Designing a nanobody against a cyanobacterial polynucleotide kinase

The target is a polynucleotide kinase from Cyanophyceae, or possibly one domain of it. The site combines a helical surface with neighboring loops. Everything here, structures and binding outcomes alike, is computed, and nothing comes from an assay.

Target sequence: MNLLIVDMDGTVREPRSDNKFIQRPSDQKLILGAESAIAYFADLGWKIVGVTNQAGVEAGKKSLTSCIKEQQFTMTLLPEIEEIYFCPDFAGKRCFGVTPTASHDYSKHQLSGTFRKPNPGMLLLAMEIHNPVKVLMIGDRPEDKQAANSAKIKFQQAENWRRTYGDF

Starting nanobody: QVQLVETGGGLVQPGGSLKLSCAASGSSISSYVMGWYRQAPGKQRELVATMLNDELKYSEDSVKGRFTISRDNAKNTVYLQMNSLKPEDTAVYYCNARELGSGARRYWGQGTQVTVSS

Predicted structure:
Amino acid sequence: MNLLIVDMDGTVREPRSDNKFIQRPSDQKLILGAESAIAYFADLGWKIVGVTNQAGVEAGKKSLTSCIKEQQFTMTLLPEIEEIYFCPDFAGKRCFGVTPTASHDYSKHQLSGTFRKPNPGMLLLAMEIHNPVKVLMIGDRPEDKQAANSAKIKFQQAENWRRTYGDF
Amino acid sequence: QVQLVETGGGLVQPGGSLKLSCAASGSSISSYVMGWYRQAPGKQRELVATMLNDELKYSEDSVKGRFTISRDNAKNTVYLQMNSLKPEDTAVYYCNARELGSGARRYWGQGTQVTVSS
Repeated sequence: MNLLIVDMDGTVREPRSDNKFIQRPSDQKLILGAESAIAYFADLGWKIVGVTNQAGVEAGKKSLTSCIKEQQFTMTLLPEIEEIYFCPDFAGKRCFGVTPTASHDYSKHQLSGTFRKPNPGMLLLAMEIHNPVKVLMIGDRPEDKQAANSAKIKFQQAENWRRTYGDF
Repeated sequence: QVQLVETGGGLVQPGGSLKLSCAASGSSISSYVMGWYRQAPGKQRELVATMLNDELKYSEDSVKGRFTISRDNAKNTVYLQMNSLKPEDTAVYYCNARELGSGARRYWGQGTQVTVSS
């Protein structure tokens, strides 16, 4: 099985509001080309998971519950995404996996301390859980590329990925 | 596999209301993210509203507050209640079902025409 690991903010989603960050779960819309790019990989039989830094939780900008709902809202827009992993702290100690109906706390995993990108912890966790033969990481920031390099997997820049596989 | 059949389209005056229905067969809609898309002449198909469950619903900004997606799992049917209709809402409306997770498939209905004209 092939695994697509996709960054969230700036890769597939952006705020509906004029703010720099999504302010509440419903404050999101898809970036042009993201839906069709995701569909392209789903049609090829790739498993698709998200990874996202969410230190806004530690910073008091959103609650943990709101962050979980935010990821579930994304899955309503992109149901092909099987699970979204997020790290809610700056030190990379905590990680949650979110499905459409539930969440799981991975914070006691031995990867604790490495979950926040540019460290590869969330990517390595996803690969451990899904056991893929081929992996591609999509992201829009240097931290995404650095996490992929540290995990020794291929990386593609989000804008290029949307342009290549998206339908405009 | 799921089959989708839309009904309820028609001609309506500006400010009027319509309720679209999408009857599903072959599978339970409870296993899908259900949605409505529309395509106006000369435009690309666009998402109008989608829902995973009663707590996780999305509506496009242009229809927010006017259109409401809902479902009735016992009737295996999804609805789009359209209020305060505008000429800009004129389009073919398509029901859509999307599987969750890996290998997800998308299923489309045939579409139903909605025309808003004075």

Numbering runs sequentially along each chain, with no antibody scheme. At the start, the binder's CDR2 loop lies along the target's helix from Lys69 to Leu77, while CDR3 crosses the target's Pro79 and offers arginines to Glu35 and Glu80. Each design edits the parent sequence, meaning the best binder so far.

We begin with V33A+L52I. The binder's Val33, in CDR1, rests on the target's Thr76 and Pro79, and its Leu52, in CDR2, on Thr76 and Pro100. The predicted binding outlook is strongly negative. No reliable pose emerges. Alanine is smaller and isoleucine branches closer to the backbone, so either may spoil the fit around Thr76.

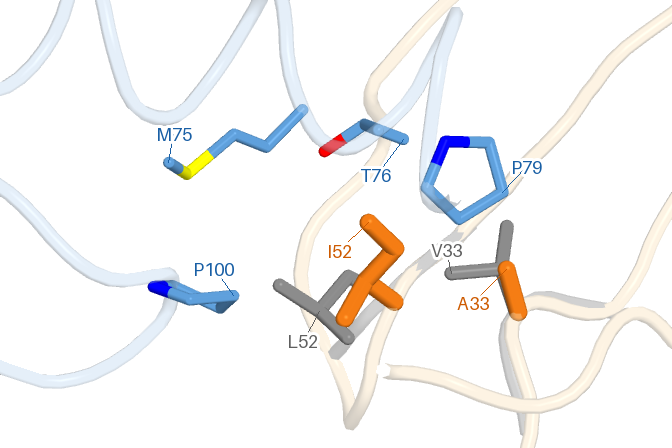
V33A+L52I near the target's Thr76, Pro79 and Pro100, with old side chains gray, new ones orange and target residues blue. Throughout, dashed lines are the polar contacts of just the one model drawn; only those that persist from model to model count as bonds in the text.

In S28T+V33N+K57L, the binder's Ser28 has no lasting contact, Val33 covers the target's Thr76 and Pro79, and Lys57 grazes Phe73. Predicted affinity shows a steep decline from the parent sequence. The complex cannot be placed with confidence. A polar amide may suit the proline ring poorly, though the edits are not separated.

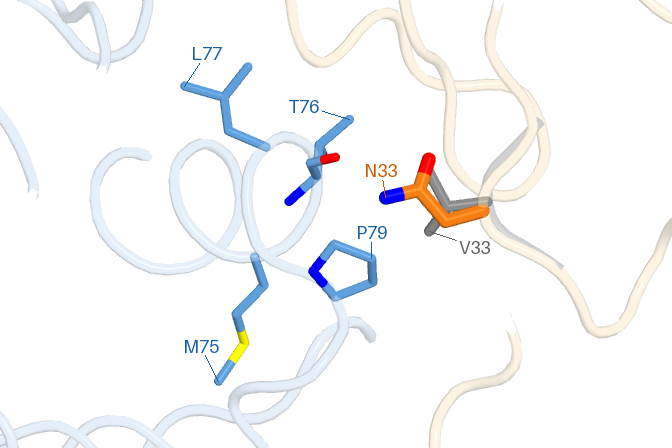
V33N beside the target's Thr76 and Pro79.

S59D+R98V changes the binder's Ser59, whose backbone hydrogen-bonds to the target's Arg16, and Arg98 in CDR3. That arginine forms a salt bridge with the target's Glu35, hydrogen-bonds to the Thr76 and Leu77 backbone, and leans on Pro79. Built from the parent sequence, this variant is predicted to be much the weaker binder. Its pose is uncertain, plausibly because valine can supply none of arginine's polar bonds.

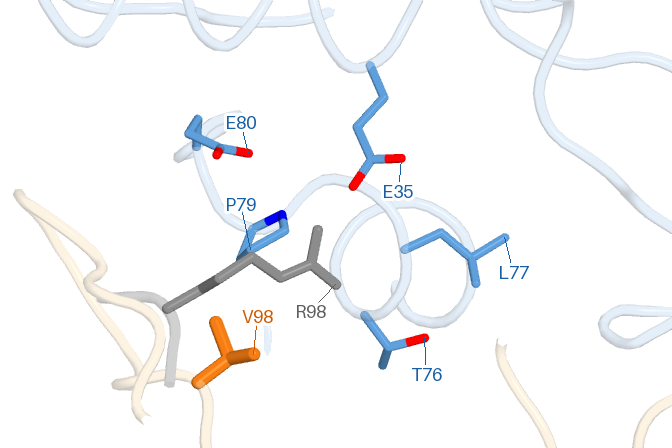
R98V among the target's Glu35, Thr76, Leu77 and Pro79.

K57Y+G101P replaces the binder's Lys57, at the edge of the target's Phe73, and Gly101, which shares a backbone-to-backbone hydrogen bond with Pro79. The pair likely makes a far looser binder. No dependable pose is found. Proline lacks an amide hydrogen and restricts the backbone, which could disrupt this part of CDR3.

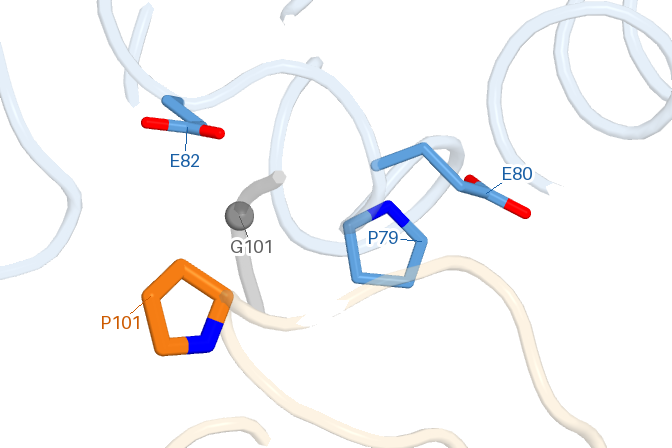
G101P near the target's Pro79, Glu80 and Glu82.

For T50Q+S102D, the binder's Thr50 in CDR2 brushes the target's Thr76 and Leu77, and Ser102 in CDR3 touches Lys47. With these edits, the complex is expected to form much less readily. Its arrangement is unresolved. Glutamine may be too long here, or aspartate may be repelled by the target's nearby Glu82.

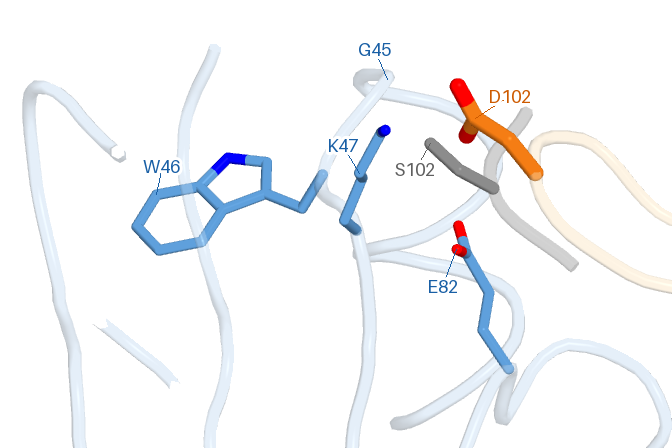
S102D near the target's Lys47 and Glu82.

S59R+R98D+G101A alters the binder's backbone links to the target's Arg16 and Pro79, at Ser59 and Gly101, along with Arg98, the partner of Glu35. The variant is one to drop, predicted to bind far worse. There is no trustworthy pose. Like charges may contribute, since arginine would sit near the target's Arg16 and aspartate near its glutamates.

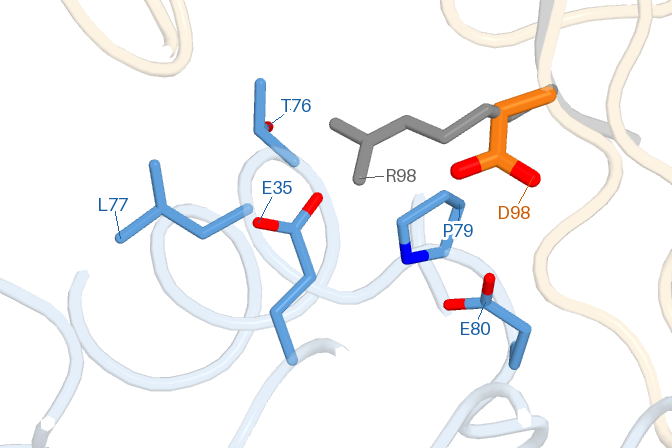
R98D near the target's Glu35 and Glu80.

M51L+E99L concerns the binder's Met51 and Glu99, which only skim the target's Thr76 and Pro79, respectively. The computed binding outlook is sharply negative. The binder finds no settled position, and such faint contacts do not explain why.

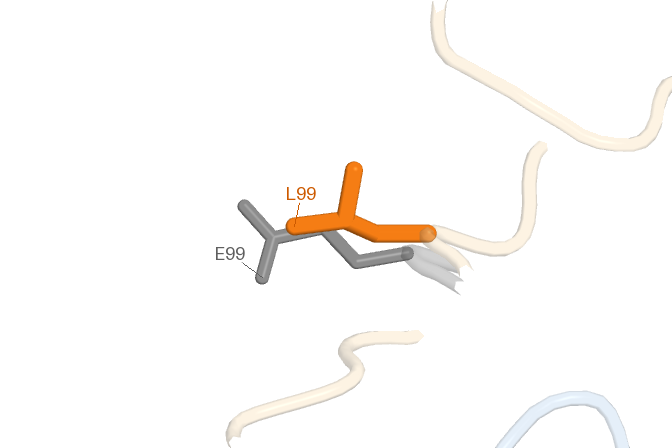
The binder's E99L edit in close-up.

In L56F+S59G, both in CDR2, the binder's Leu56 lies against the target's Gln72 and Phe73, and Ser59 bonds to Arg16 through its backbone. Predicted affinity shows a large improvement, and this becomes the parent sequence. Phe56 reaches the target's Lys69, Gln72, Phe73 and Thr76, while Gly59 keeps the backbone bond. The binder's Glu55 now also rests against Lys69, and its Arg98 gains a salt bridge to Glu80 while losing the Thr76 bond. Broader coverage of the helix by the aromatic ring is the likeliest reason, although the edits arrive together.

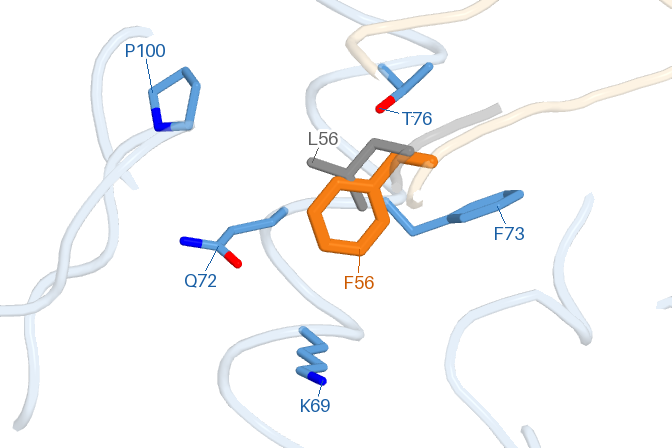
L56F against the target's Lys69, Gln72, Phe73 and Thr76.

G101H+S102Y changes the binder's Gly101, bonded to the target's Pro79, and Ser102, which touches Lys47 and now has a backbone bond to Glu82. Against its parent sequence, the variant is modelled as much the weaker binder. Tyr102 keeps those contacts, adds the target's Met1 and Trp46, and hydrogen-bonds to the Gly45 backbone. The binder's Arg98 regains its Thr76 bond. However, His101 loses the bond to Pro79, and the binder's Leu100 slips off that proline. These losses may outweigh the gains.

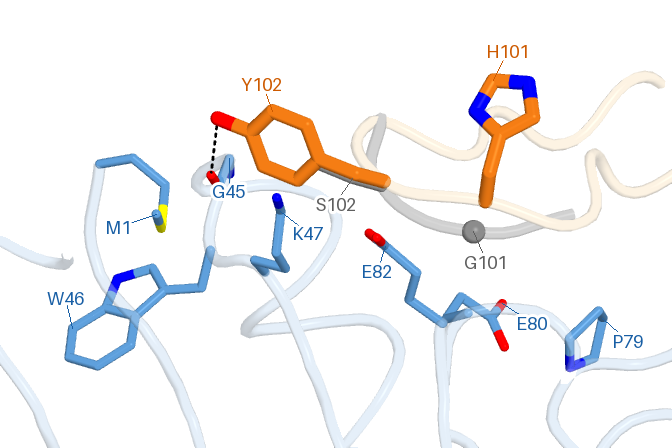
G101H+S102Y with the target's Gly45, Trp46, Lys47 and Pro79.

T50N+S102Y+R106Q edits the binder's Thr50, lightly touching the target's Thr76 and Leu77, Ser102, against Lys47 and Glu82, and Arg106 in CDR3, salt-bridged to Glu35 and Glu80. The combination is predicted to make a tighter binder and becomes the parent sequence. Asn50 hydrogen-bonds to the target's Thr76 backbone, and Tyr102 bonds to the Gly45 backbone while lying on Trp46 and Lys47. Gln106 makes no lasting contact. Also gone are the binder's bonds from Tyr37 to Glu35, Arg98 to Leu77 and position 102 to Glu82. The new contacts apparently compensate, and tyrosine's presence here points to histidine as the trouble in the previous design.

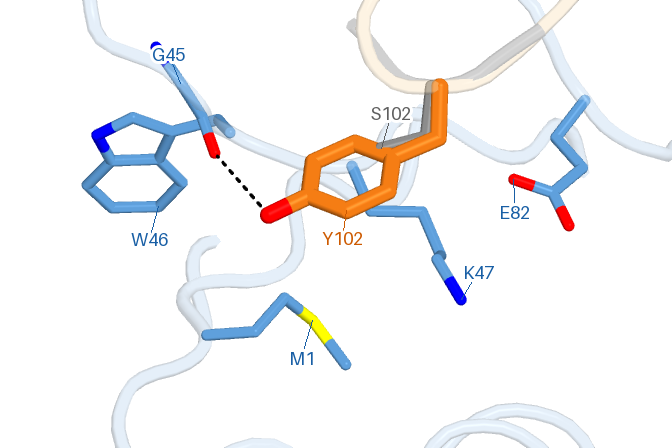
S102Y beside the target's Gly45, Trp46 and Lys47.

F56L+Y102S restores the starting residues at the binder's Phe56, on the target's Lys69, Gln72 and Phe73, and Tyr102, on Gly45, Trp46 and Lys47. The complex is predicted to form far less readily. No clear pose remains. The starting design managed without these rings, but it had Arg106, so they may matter especially when its salt bridges are absent.

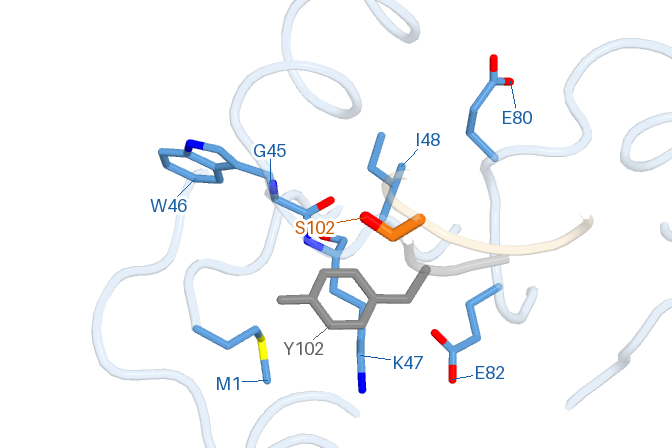
Y102S near the target's Gly45, Trp46 and Lys47.

L52Q+L100M replaces the binder's Leu52, on the target's Thr76 and Pro100, and its Leu100, on the target's Pro79 and Pro100. This variant is dropped, with much worse predicted binding. The pose shifts, and neither new side chain holds a contact. Polar glutamine and flexible methionine may fit this largely nonpolar patch less well than leucine.

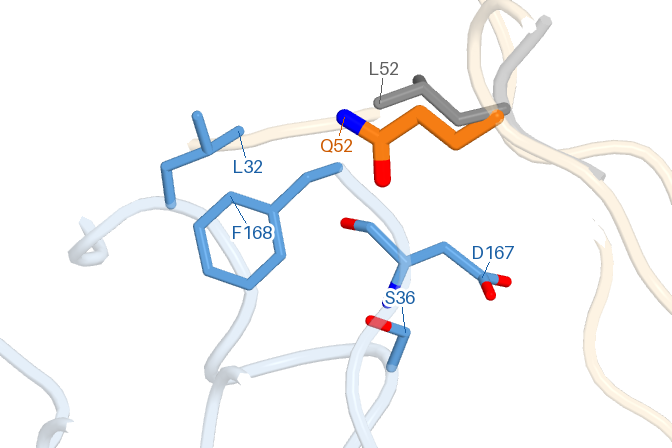
L52Q, with the old binder laid onto the new pose, near the target's Leu32, Ser36, Asp167 and Phe168.

In V33N+G101A+Y102E, the binder's Val33 touches the target's Thr76 and Pro79, Gly101 bonds to Pro79, and Tyr102 spans Gly45 to Lys47. The binding outlook is computed to be strongly negative. A reliable pose is lacking. Each edit is suspect, since together they remove a nonpolar contact, stiffen the loop and trade a ring for an acid near the target's Glu82.

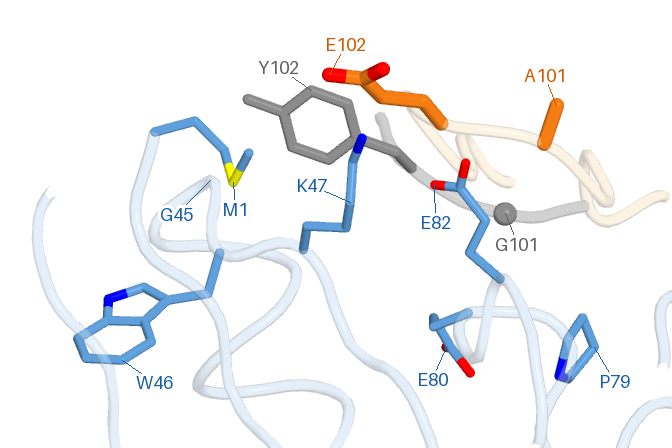
G101A+Y102E near the target's Trp46, Lys47, Pro79 and Glu82.

G59S+Q106R returns to the starting residues at the binder's Gly59, backbone-bonded to the target's Arg16, and Gln106, which has no regular partner. Predicted affinity improves, and the design becomes the parent sequence. Ser59 keeps the backbone bond, and Arg106 recovers its salt bridges to the target's Glu35 and Glu80. The binder's Arg98 regains the Leu77 bond, and its Ala104 meets Glu80. Restored charge pairing probably helps, suggesting that the earlier gains did not depend on S59G or R106Q.

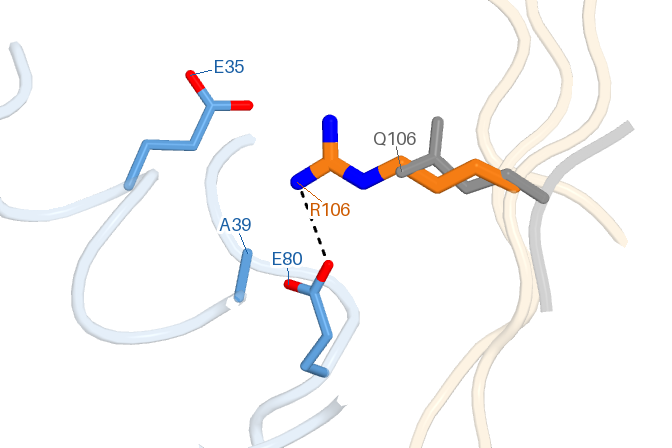
Q106R with the target's Glu35, Ala39 and Glu80.

N50H+F56Y+Y102N alters the binder's Asn50, bonded to the target's Thr76, Phe56, lying along the same helix, and Tyr102, over Trp46 and Lys47. Made from the parent sequence, it is expected to be a far weaker binder. The pose is indeterminate. Histidine's bulk, the added hydroxyl at 56 or the lost ring at 102 could each be responsible.

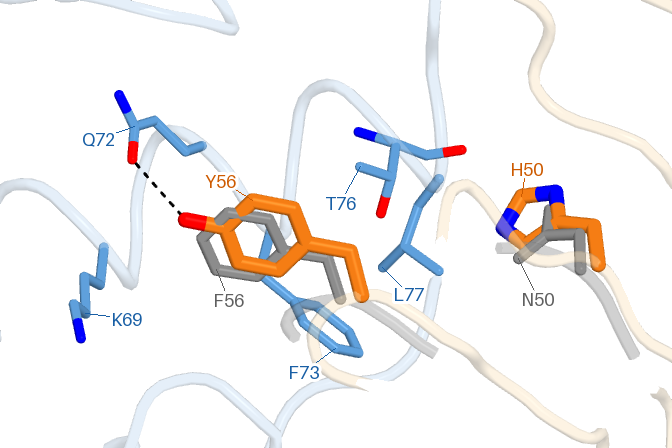
N50H+F56Y near the target's Lys69, Gln72, Phe73 and Thr76.

S59V+A104K changes the binder's Ser59, backbone-bonded to the target's Arg16, and Ala104, against Glu80. The pair likely makes a much looser binder. Val59 keeps the bond, but Lys104 finds no stable partner, despite its complementary charge. The binder's Leu52 leaves Thr76, its Glu55 stops resting against Lys69, and its Arg106 loses Glu35. New framework contacts, Tyr37 with the target's Glu35 and Gln44 with Phe168, apparently cannot repay these losses.

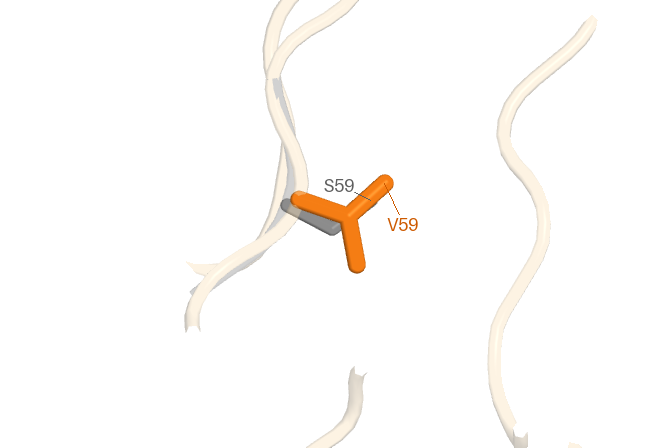
The binder's S59V edit in close-up.

In L100F+Y102S, the binder's Leu100 covers the target's Pro79 and Pro100, and Tyr102 engages Gly45, Trp46 and Lys47. After these edits, the complex is expected to form much less readily. Phe100 still touches both prolines. Ser102 retains Lys47 and makes a backbone bond to Glu82, but gives up Gly45 and Trp46. That loss is the visible explanation, though phenylalanine may also fit poorly.

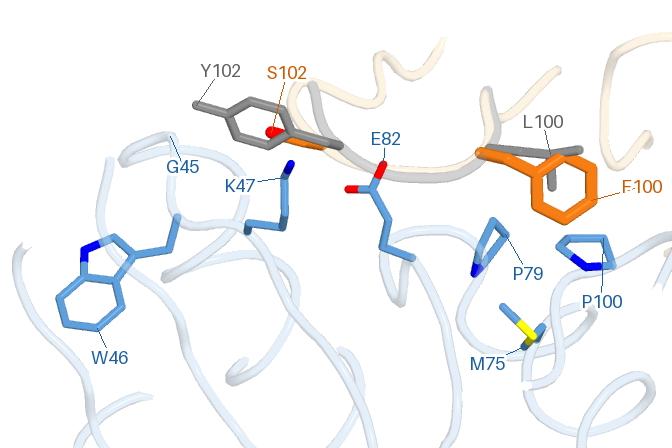
L100F+Y102S with the target's Trp46, Lys47, Pro79 and Pro100.

K57R+L100R+G101Y replaces the binder's Lys57, skimming the target's Phe73, Leu100, on the two prolines, and Gly101, bonded to Pro79. The variant is discarded, as it is predicted to bind far worse. No convincing pose appears. A charge on the proline patch and a bulky ring in place of glycine are both plausible causes.

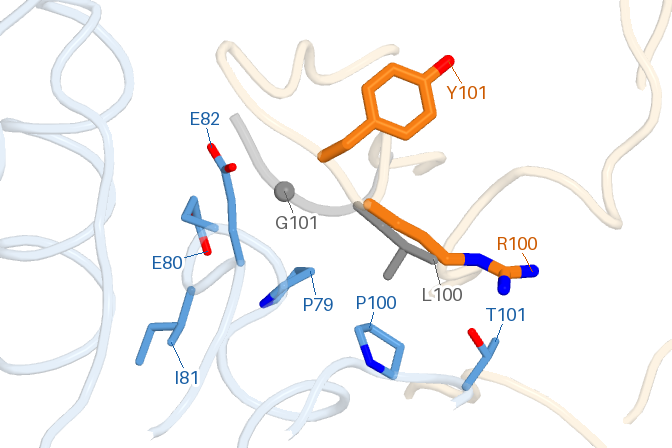
L100R+G101Y near the target's Pro79, Glu80 and Pro100.

The best design overall is the one produced by G59S+Q106R, which differs from the start by T50N+L56F+S102Y. Its modelled interface is confident, and it is predicted to bind far better than the starting nanobody.

Final sequence: QVQLVETGGGLVQPGGSLKLSCAASGSSISSYVMGWYRQAPGKQRELVANMLNDEFKYSEDSVKGRFTISRDNAKNTVYLQMNSLKPEDTAVYYCNARELGYGARRYWGQGTQVTVSS

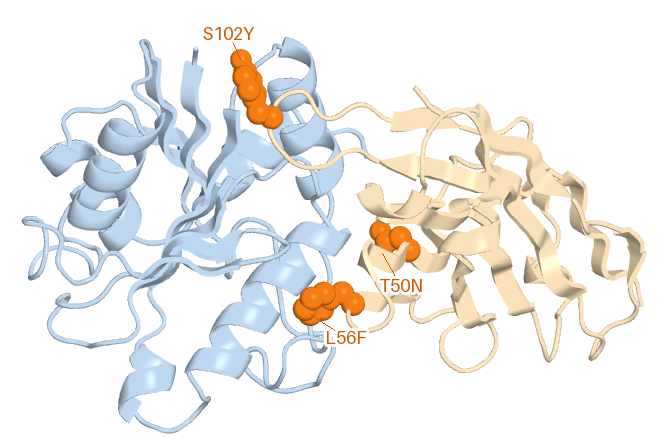
The final complex, with the target pale blue, the binder pale orange and side chains that differ from the start as orange spheres.

What does this target want? The predictions favor aromatic side chains at two binder positions: Phe56 along the target's Lys69, Gln72 and Phe73, and Tyr102 over Trp46 and Lys47, bonding to Gly45. Between them, they favor the binder's nonpolar Val33, Leu52 and Leu100 around the target's Thr76, Pro79 and Pro100, with Asn50 bonding to the Thr76 backbone. They also favor glycine at binder position 101 for the backbone bond to Pro79, and arginines at 98 and 106 facing the target's Glu35 and Glu80.

The binder's Glu55 and Asp61 pair with the target's Lys69 and Arg16, and its Tyr58 rests on Arg16, Phe73 and Leu77, but none of these is tested by an edit. Binder position 59 works through its backbone and accepts serine or glycine.

The predictions argue against replacing the binder's Arg98 or Gly101, putting polar or charged groups on the proline patch, and using an acid or a small side chain at 102. Since every design combines edits, these preferences remain inferences rather than the isolated effects of single residues.